# Shaping a minibinder for a Corynebacterium Fic protein

The target is the cell filamentation protein Fic from Corynebacterium, or possibly one domain of it.

Target sequence: MGFPSLSGEQLLIIADVFCAEYDVDVADFSALYAAASVTRAQFSGIRVHTPDTVGPALAATIIKLAPLTDRNAEFSEQVLLVYQAYLELFG

The site is almost entirely helical and draws mainly on two stretches of the target, Gln10 to Tyr22 and Glu74 to Phe90. The binder is a helical miniprotein of 86 residues.

Starting design: SEEEELSKEIAKSFKKLIKELKKLDPKLGEKLEKEFKELYKKHPKDPEKLLKVYLKVLKEVAKKTKDKIIVLRFLADALLFEDKVN

Backbone model:
Amino acid sequence: MGFPSLSGEQLLIIADVFCAEYDVDVADFSALYAAASVTRAQFSGIRVHTPDTVGPALAATIIKLAPLTDRNAEFSEQVLLVYQAYLELFG
Amino acid sequence: SEEEELSKEIAKSFKKLIKELKKLDPKLGEKLEKEFKELYKKHPKDPEKLLKVYLKVLKEVAKKTKDKIIVLRFLADALLFEDKVN
């Protein structure tokens, strides 16, 4: 089933907005891009996640990889909300 | 006040967002811009009312635009504003 994924650049947009608001920074851009790749994850050509599981998986990955200097838990929650809303608009 | 400051932030982002709608649908863009400006003038301490018009414009842009990445930026703003309103 097709639904939009997030590129690393798209996740960086969300991070830029969050970082400006809460005065934090991206500490590890590679971690940010790696987290975004979860939304495209495939096994044998089949996407691992569904529209219902992909947002929570992204949020969990952000917590594990901690791409920001601080507030990664809050960032993960905001990313979940933004991505779920994005899926509702375009999925 | 915190409410006035949030209203200013919403208006600043709206100024950018409404330009996108005007490119896509000039008449609707002018109409909703006028609605937002009148609400802001009357209710500068009520960011919730401003955010409702903001979201209405964002939905129209999302329907009409070929550039989905622009929607993502404004959506990120909108959800931060919504969090602060609540």
């Amino acid at each position: 089933m097709g639904f939009p994924s997030l590129s690393g650049e798209q996740l960086l947009i969300i991070a830029d907005v969050f970082c400006a608001e809460y005065d934090v920074d991206v500490a590890d851009f590679s971690a940010l891009y790696a987290a975004a790749s979860v939304t495209r994850a495939q096994f044998s050509g089949i996407r691992v996640h569904t529209p219902d599981t992909v947002g929570p998986a992204l949020a969990a990955t952000i917590i594990k990889l901690a791409p920001l200097t601080d507030r990664n838990a809050e960032f993960s929650e905001q990313v979940l909300l933004v991505y779920q809303a994005y899926l509702e608009l375009f999925g | 006040s915190e409410e006035e400051e949030l209203s200013k932030e919403i208006a600043k982002s709206f100024k950018k967002l409404i330009k996108e709608l005007k490119k896509l649908d000039p008449k609707l863009g002018e109409k909703l811009e006028k609605e937002f400006k009148e609400l802001y003038k009357k209710h500068p301490k009520d960011p919730e009312k401003l955010l409702k018009v903001y979201l209405k414009v964002l939905k129209e842009v999302a329907k009409k635009t070929k550039d989905k990445i622009i929607v993502l930026r404004f959506l990120a703003d909108a959800l931060l504003f919504e969090d602060k309103v609540n």

Each round makes one or more substitutions in the best design so far, giving a ranked series of variants. All structures, and all verdicts on whether binding gains, loses or holds steady, come from computation rather than measurement.

## The binder's first and fourth helices

Round 1 makes S13D in helix 1. The starting design cannot be placed reliably on the target, so its Ser13 has no assignable contacts. Predicted binding is essentially unchanged. The placement is still uncertain with aspartate, and serine stays.

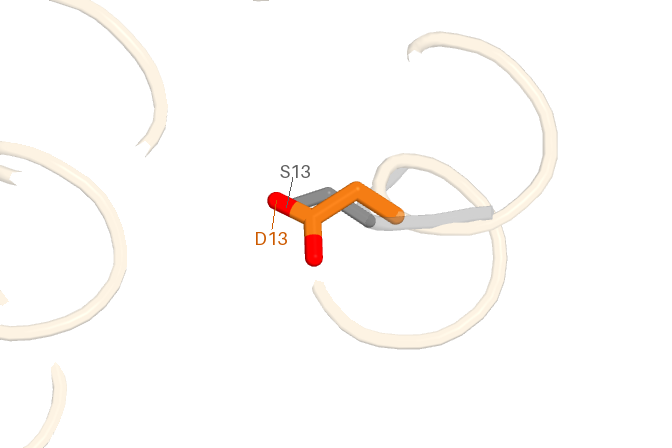
S13D, with the old side chain gray and the new one orange; target residues, blue in close-ups, are too distant to appear here. Throughout, dashed lines are the polar contacts of just the one model drawn; some don't hold up in repeat predictions, and the text doesn't count them.

Round 2 combines L24V/K68V/D83P, the first in helix 1 and the others in helix 4, all at positions without established partners. Predicted affinity is lower. No dependable binding mode emerges. Proline may disturb helix 4, but its effect cannot be separated from those of the valines.

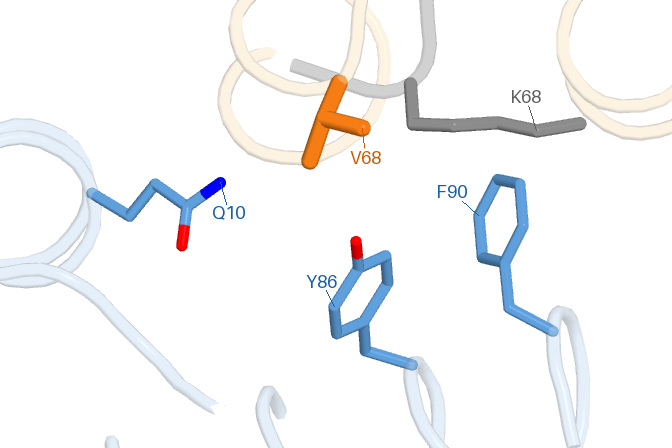
K68V beside target Gln10, Tyr86 and Phe90.

Round 3 tries A76F in helix 4, where the alanine's contacts are likewise undefined. The substitution is expected to reduce affinity. The complex remains uncertain, so contacts offer no explanation.

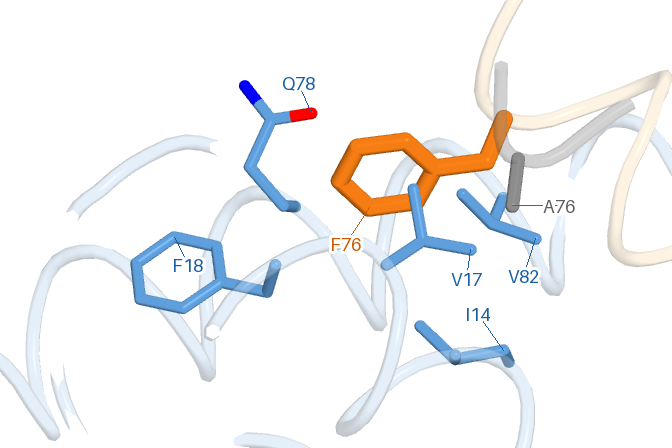
A76F among target Ile14, Val17, Phe18, Gln78 and Val82.

Round 4 introduces R73I/A76R/D77K, replacing three helix 4 residues whose partners are also unresolved. The variant is inferior by the score. It too lacks a reliable placement, and no single substitution can be blamed.

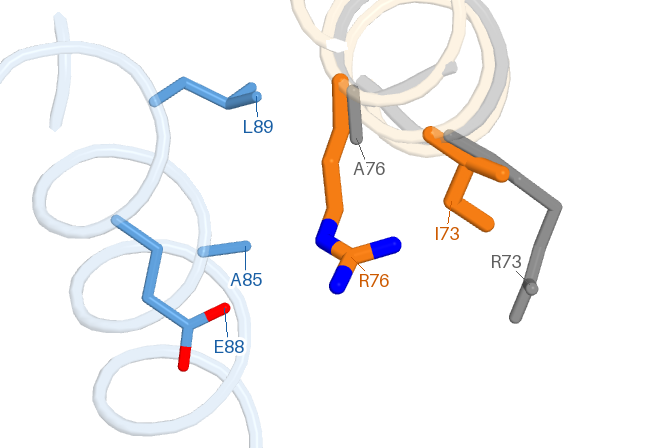
A76R and R73I near target Ala85, Glu88 and Leu89, with the old binder superposed on the new pose.

Round 5 makes L79V, again in helix 4 and with no trustworthy contacts for the original residue. Predicted affinity rises sharply, and L79V is carried forward. The binder now takes a well-defined position, with its Val79 against target Leu81 and Val82. Valine is hydrophobic like leucine but one carbon shorter, which probably lets the helix settle close to this nonpolar surface.

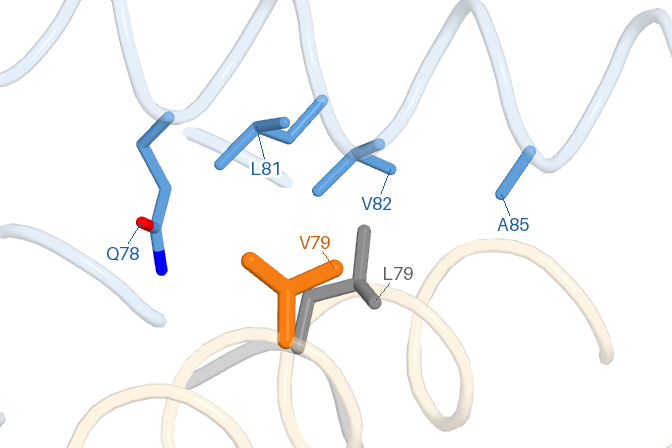
L79V facing target Gln78, Leu81, Val82 and Ala85.

## The surfaces around target Phe90 and Val17

Round 6 tests A62V in helix 3, where the binder's alanine rests on target Leu89 and Phe90. Predicted binding is reduced. Valine touches the same pair, and binder Lys84 gains a contact with target Glu21. The branched side chain may crowd a space that alanine already fills.

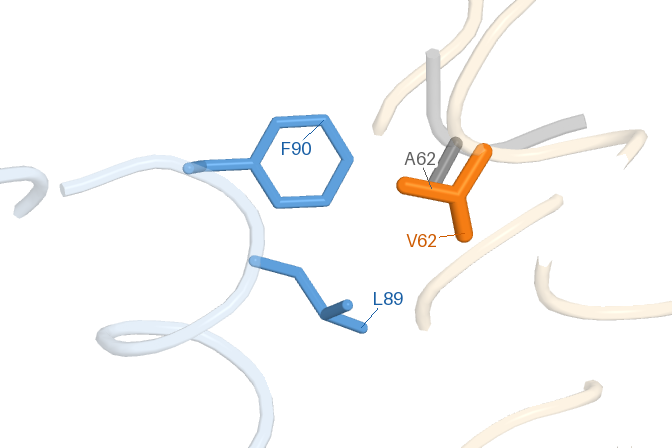
A62V next to target Leu89 and Phe90.

Round 7 returns to A76F, now in a design whose Ala76 lies against target Val17. Predicted affinity falls steeply. The binder loses its defined position, plausibly because the ring cannot fit between closely apposed helices.

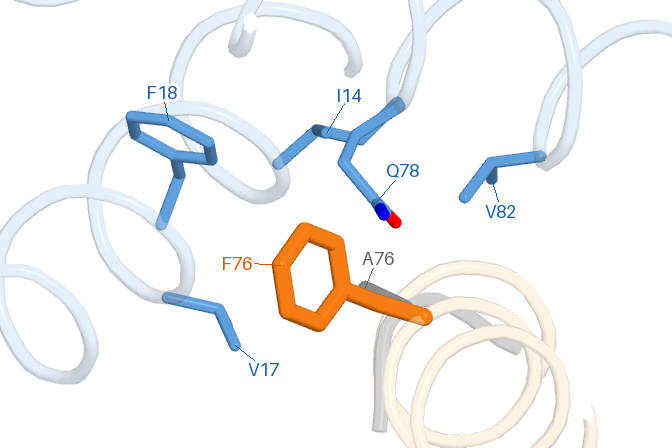
A76F with target Ile14, Val17, Phe18, Gln78 and Val82.

Round 8 makes A62L, replacing the alanine that meets target Leu89 and Phe90. This variant is far inferior by the score. The complex can no longer be modelled with confidence. The order of alanine, then valine, then leucine suggests a penalty that grows with side-chain size.

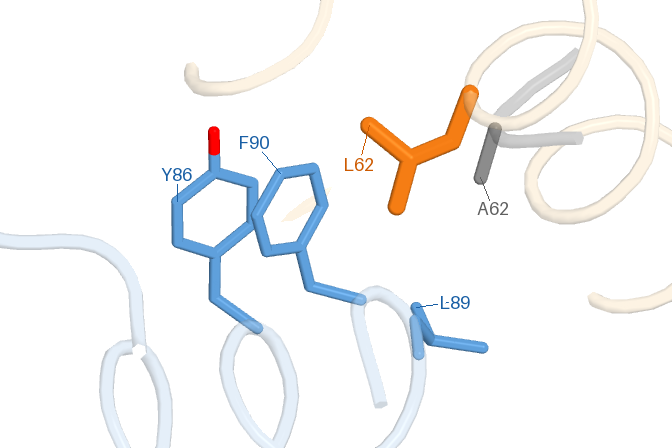
A62L alongside target Tyr86, Leu89 and Phe90.

Round 9 tries A76L at the binder's contact with target Val17. Predicted affinity is much lower, and the placement again becomes unreliable. An aliphatic side chain fares as poorly as an aromatic one, so bulk is the likely problem. Both alanines stay.

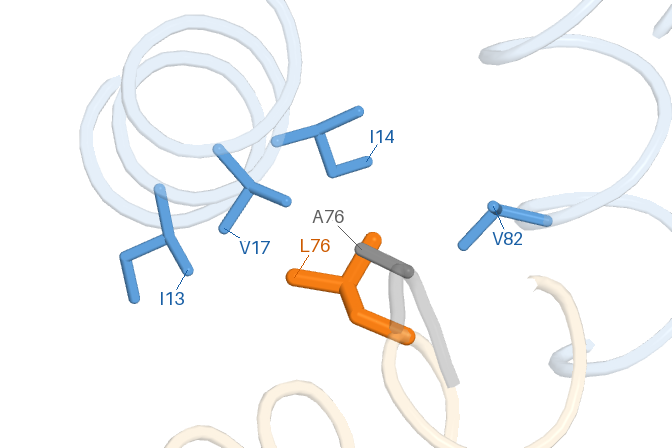
A76L amid target Ile13, Ile14, Val17 and Val82.

## Charged positions along helices 3 and 4

Round 10 reverses a charge with K68D, early in helix 4, where the binder's lysine lies along target Tyr86 and Phe90. Predicted binding is improved, and the substitution is kept. Aspartate still touches Tyr86 and forms hydrogen bonds to it and to target Gln10. Elsewhere, binder Arg73 reaches target Val17, while binder Leu80 leaves target Tyr22. A shorter side chain or the removal of positive charge may help in this setting; the hydrogen bonds are only one possible cause.

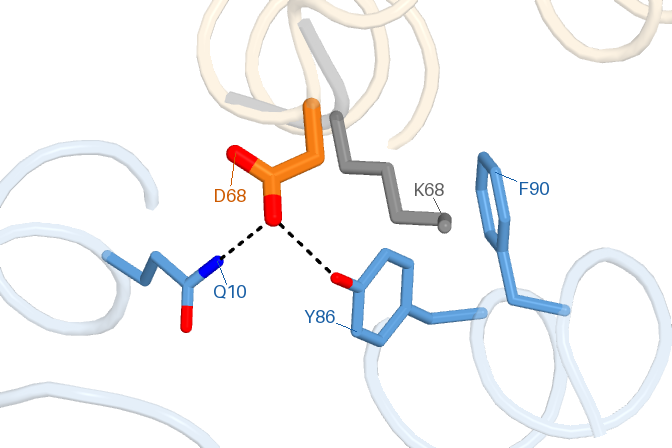
K68D with target Gln10, Tyr86 and Phe90.

Round 11 makes D77P, at a binder aspartate that only grazes target Val17. Predicted affinity falls. Proline sits against Val17, but binder Arg73 loses both its contact with that residue and its salt bridge to target Asp16. Proline cannot donate a backbone hydrogen bond, so it probably distorts the preceding turn, which carries Arg73.

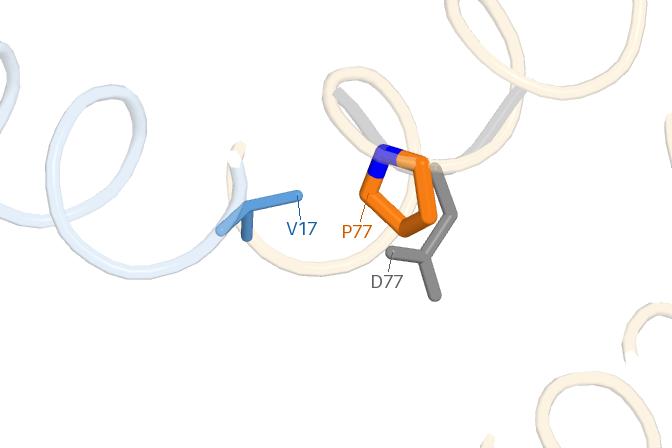
D77P beside target Val17.

Round 12 tests K59I in helix 3, where the lysine has only a marginal contact with target Leu89. The change is expected to reduce affinity. Isoleucine finds no lasting partner, and binder Ile69 loses touch with target Gln10. The added hydrophobic surface seems to have nothing to bury itself against.

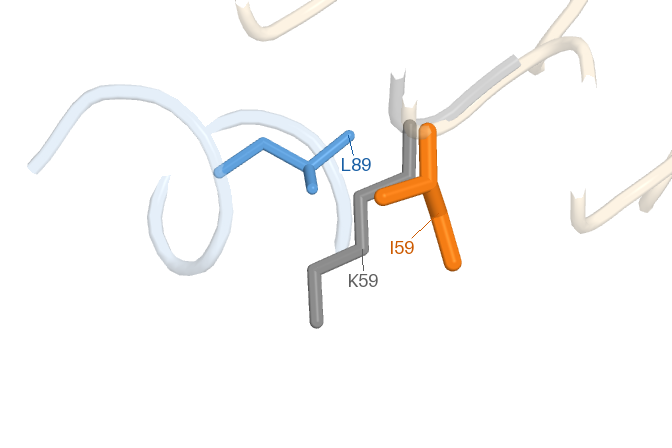
K59I near target Leu89.

Round 13 introduces D83R, late in helix 4, where the aspartate just brushes target Tyr22. Predicted affinity is higher, and this becomes the best design so far. Arginine forms a salt bridge with target Glu77, hydrogen-bonds to Gln78 and leans on Leu81. Its length and charge apparently suit this acidic edge of a nonpolar patch, outweighing the contacts lost between binder Ala62 and target Phe90 and between binder Ile69 and target Gln10.

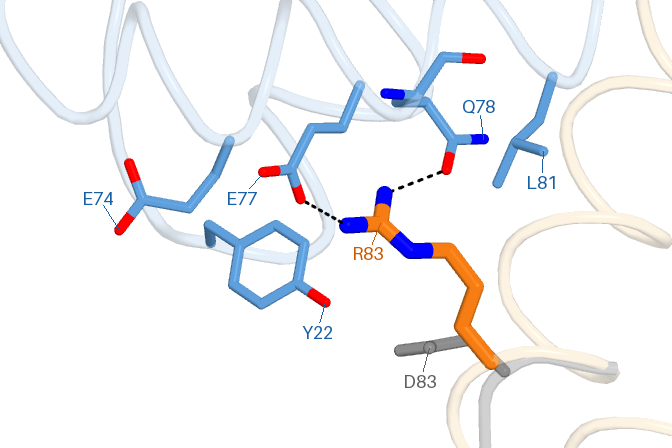
D83R among target Tyr22, Glu74, Glu77, Gln78 and Leu81.

## The contact face of helix 4

Round 14 makes V79F, replacing the valine seated against target Gln78, Leu81 and Val82. Predicted binding is greatly reduced. Phenylalanine touches target Leu81, Val82 and Ala85, and binder Leu72 reaches target Leu6. However, binder Leu75 comes away from Val82, and binder Arg83 loses its hold on Gln78 and Leu81. The ring likely wedges the helices apart, consistent with the poor showing of leucine here.

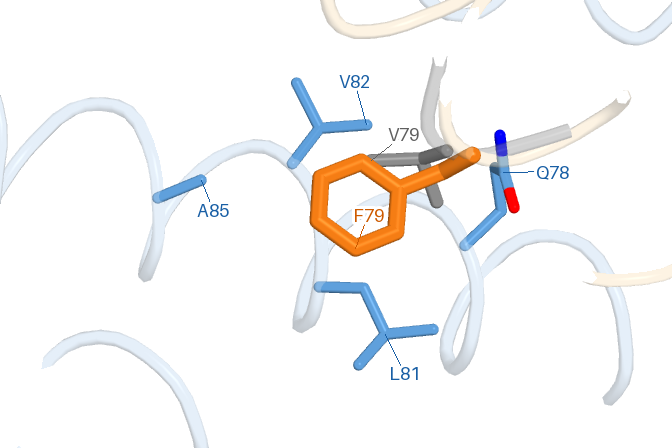
V79F facing target Gln78, Leu81, Val82 and Ala85.

Round 15 tries D68A, removing the carboxylate that hydrogen-bonds to target Gln10 and Tyr86. Predicted affinity is about the same, so aspartate stays. Alanine keeps only a nonpolar contact with Tyr86, while binder Ala62 and Leu72 pick up target Phe90 and Leu6, respectively. Either those contacts compensate, or the hydrogen bonds are worth little, as is common when polar groups must give up water to pair.

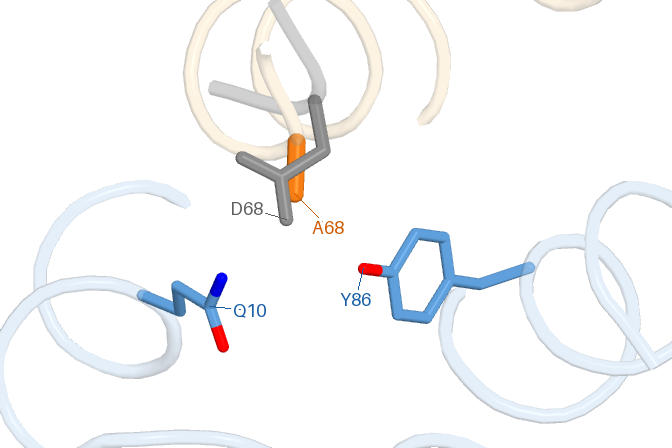
D68A next to target Gln10 and Tyr86.

Round 16 tests A76S. The binder's alanine touches target Val17, and its backbone hydrogen-bonds to target Gln78. The substitution is expected to enhance affinity and is carried forward. Serine preserves both interactions, and binder Ala62 regains target Phe90. Serine is presumably small enough to fit where leucine and phenylalanine do not, but it shows no new hydrogen bond, so the contacts do not fully explain the gain.

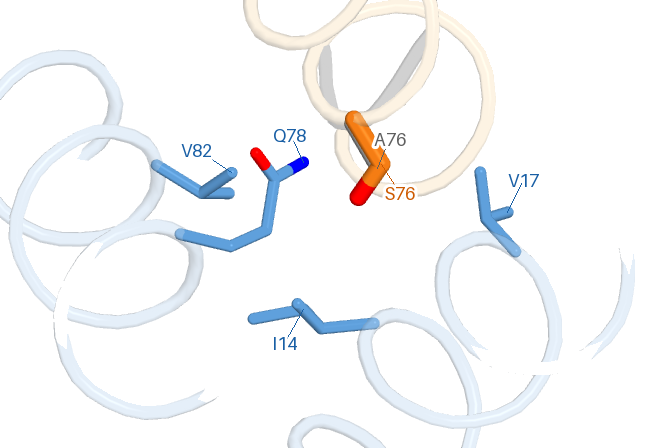
A76S with target Ile14, Val17, Gln78 and Val82.

Round 17 combines D68K/I69R/E82Q. Beforehand, binder Asp68 hydrogen-bonds to target Gln10 and Tyr86, binder Ile69 touches target Gln10 and Ile13, and binder Glu82 has no persistent partner. The variant is superior by the score, and all three substitutions are kept. Lys68 again lies along target Tyr86 and Phe90, Arg69 touches Ile13, and Gln82 remains unengaged; binder Leu72 also gains target Leu6. Each change makes the binder more positive, which may suit this acidic target, but none can be credited alone. In particular, the result does not show that lysine itself now outranks aspartate at position 68.

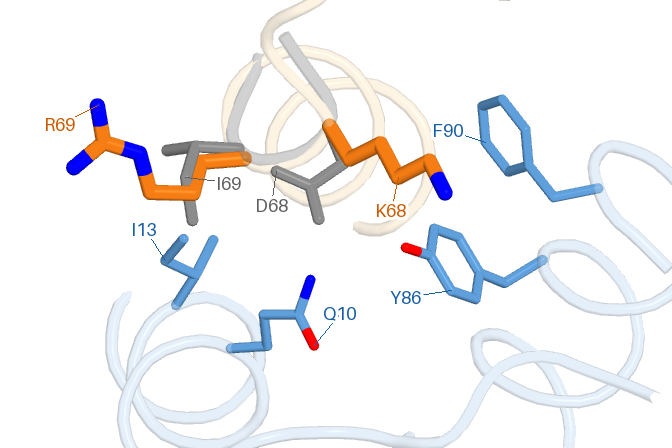
D68K and I69R beside target Gln10, Ile13, Tyr86 and Phe90.

## The interface as a whole

The best design overall is that of round 17. It differs from the start by I69R/A76S/L79V/E82Q/D83R, has a confidently modelled interface, and ranks far higher in predicted affinity.

Final design: SEEEELSKEIAKSFKKLIKELKKLDPKLGEKLEKEFKELYKKHPKDPEKLLKVYLKVLKEVAKKTKDKRIVLRFLSDAVLFQRKVN

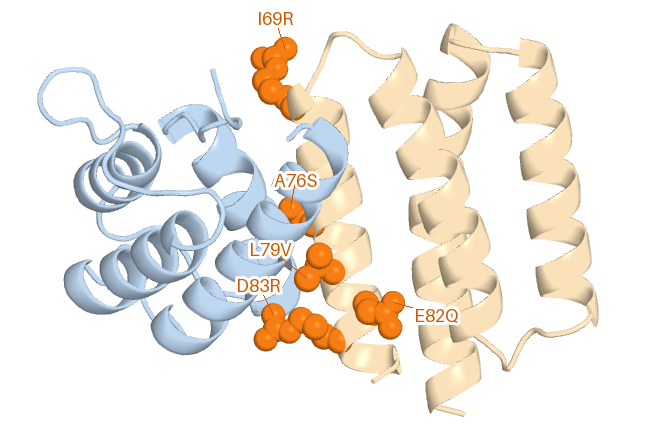
The final complex, with the target pale blue, the binder pale orange and side chains that differ from the start as orange spheres.

The predictions favor one closely fitted helix, helix 4, carrying most of the interface. Its Val71, Leu72 and Leu75 supply hydrophobic side chains for the target surface that includes Leu6, Val82, Ala85, Tyr86, Leu89 and Phe90. Where the approach appears tightest, compact residues are preferred: valine at binder position 79, serine or, less favorably, alanine at 76, and alanine at 62 in helix 3.

Around this core, the models pair long basic side chains with the target's acids: binder Arg83 with Glu77, Arg73 with Asp16, and Lys84 with Glu21. Of these, only Arg83 is supported by a single substitution. Binder position 68 is more permissive, accommodating aspartate, alanine or lysine depending on context.

The predictions disfavor extra bulk at binder positions 62, 76 and 79, proline within helix 4, and isoleucine at the peripheral position 59. On this target's nonpolar surface, they reward a close fit over a larger hydrophobic side chain.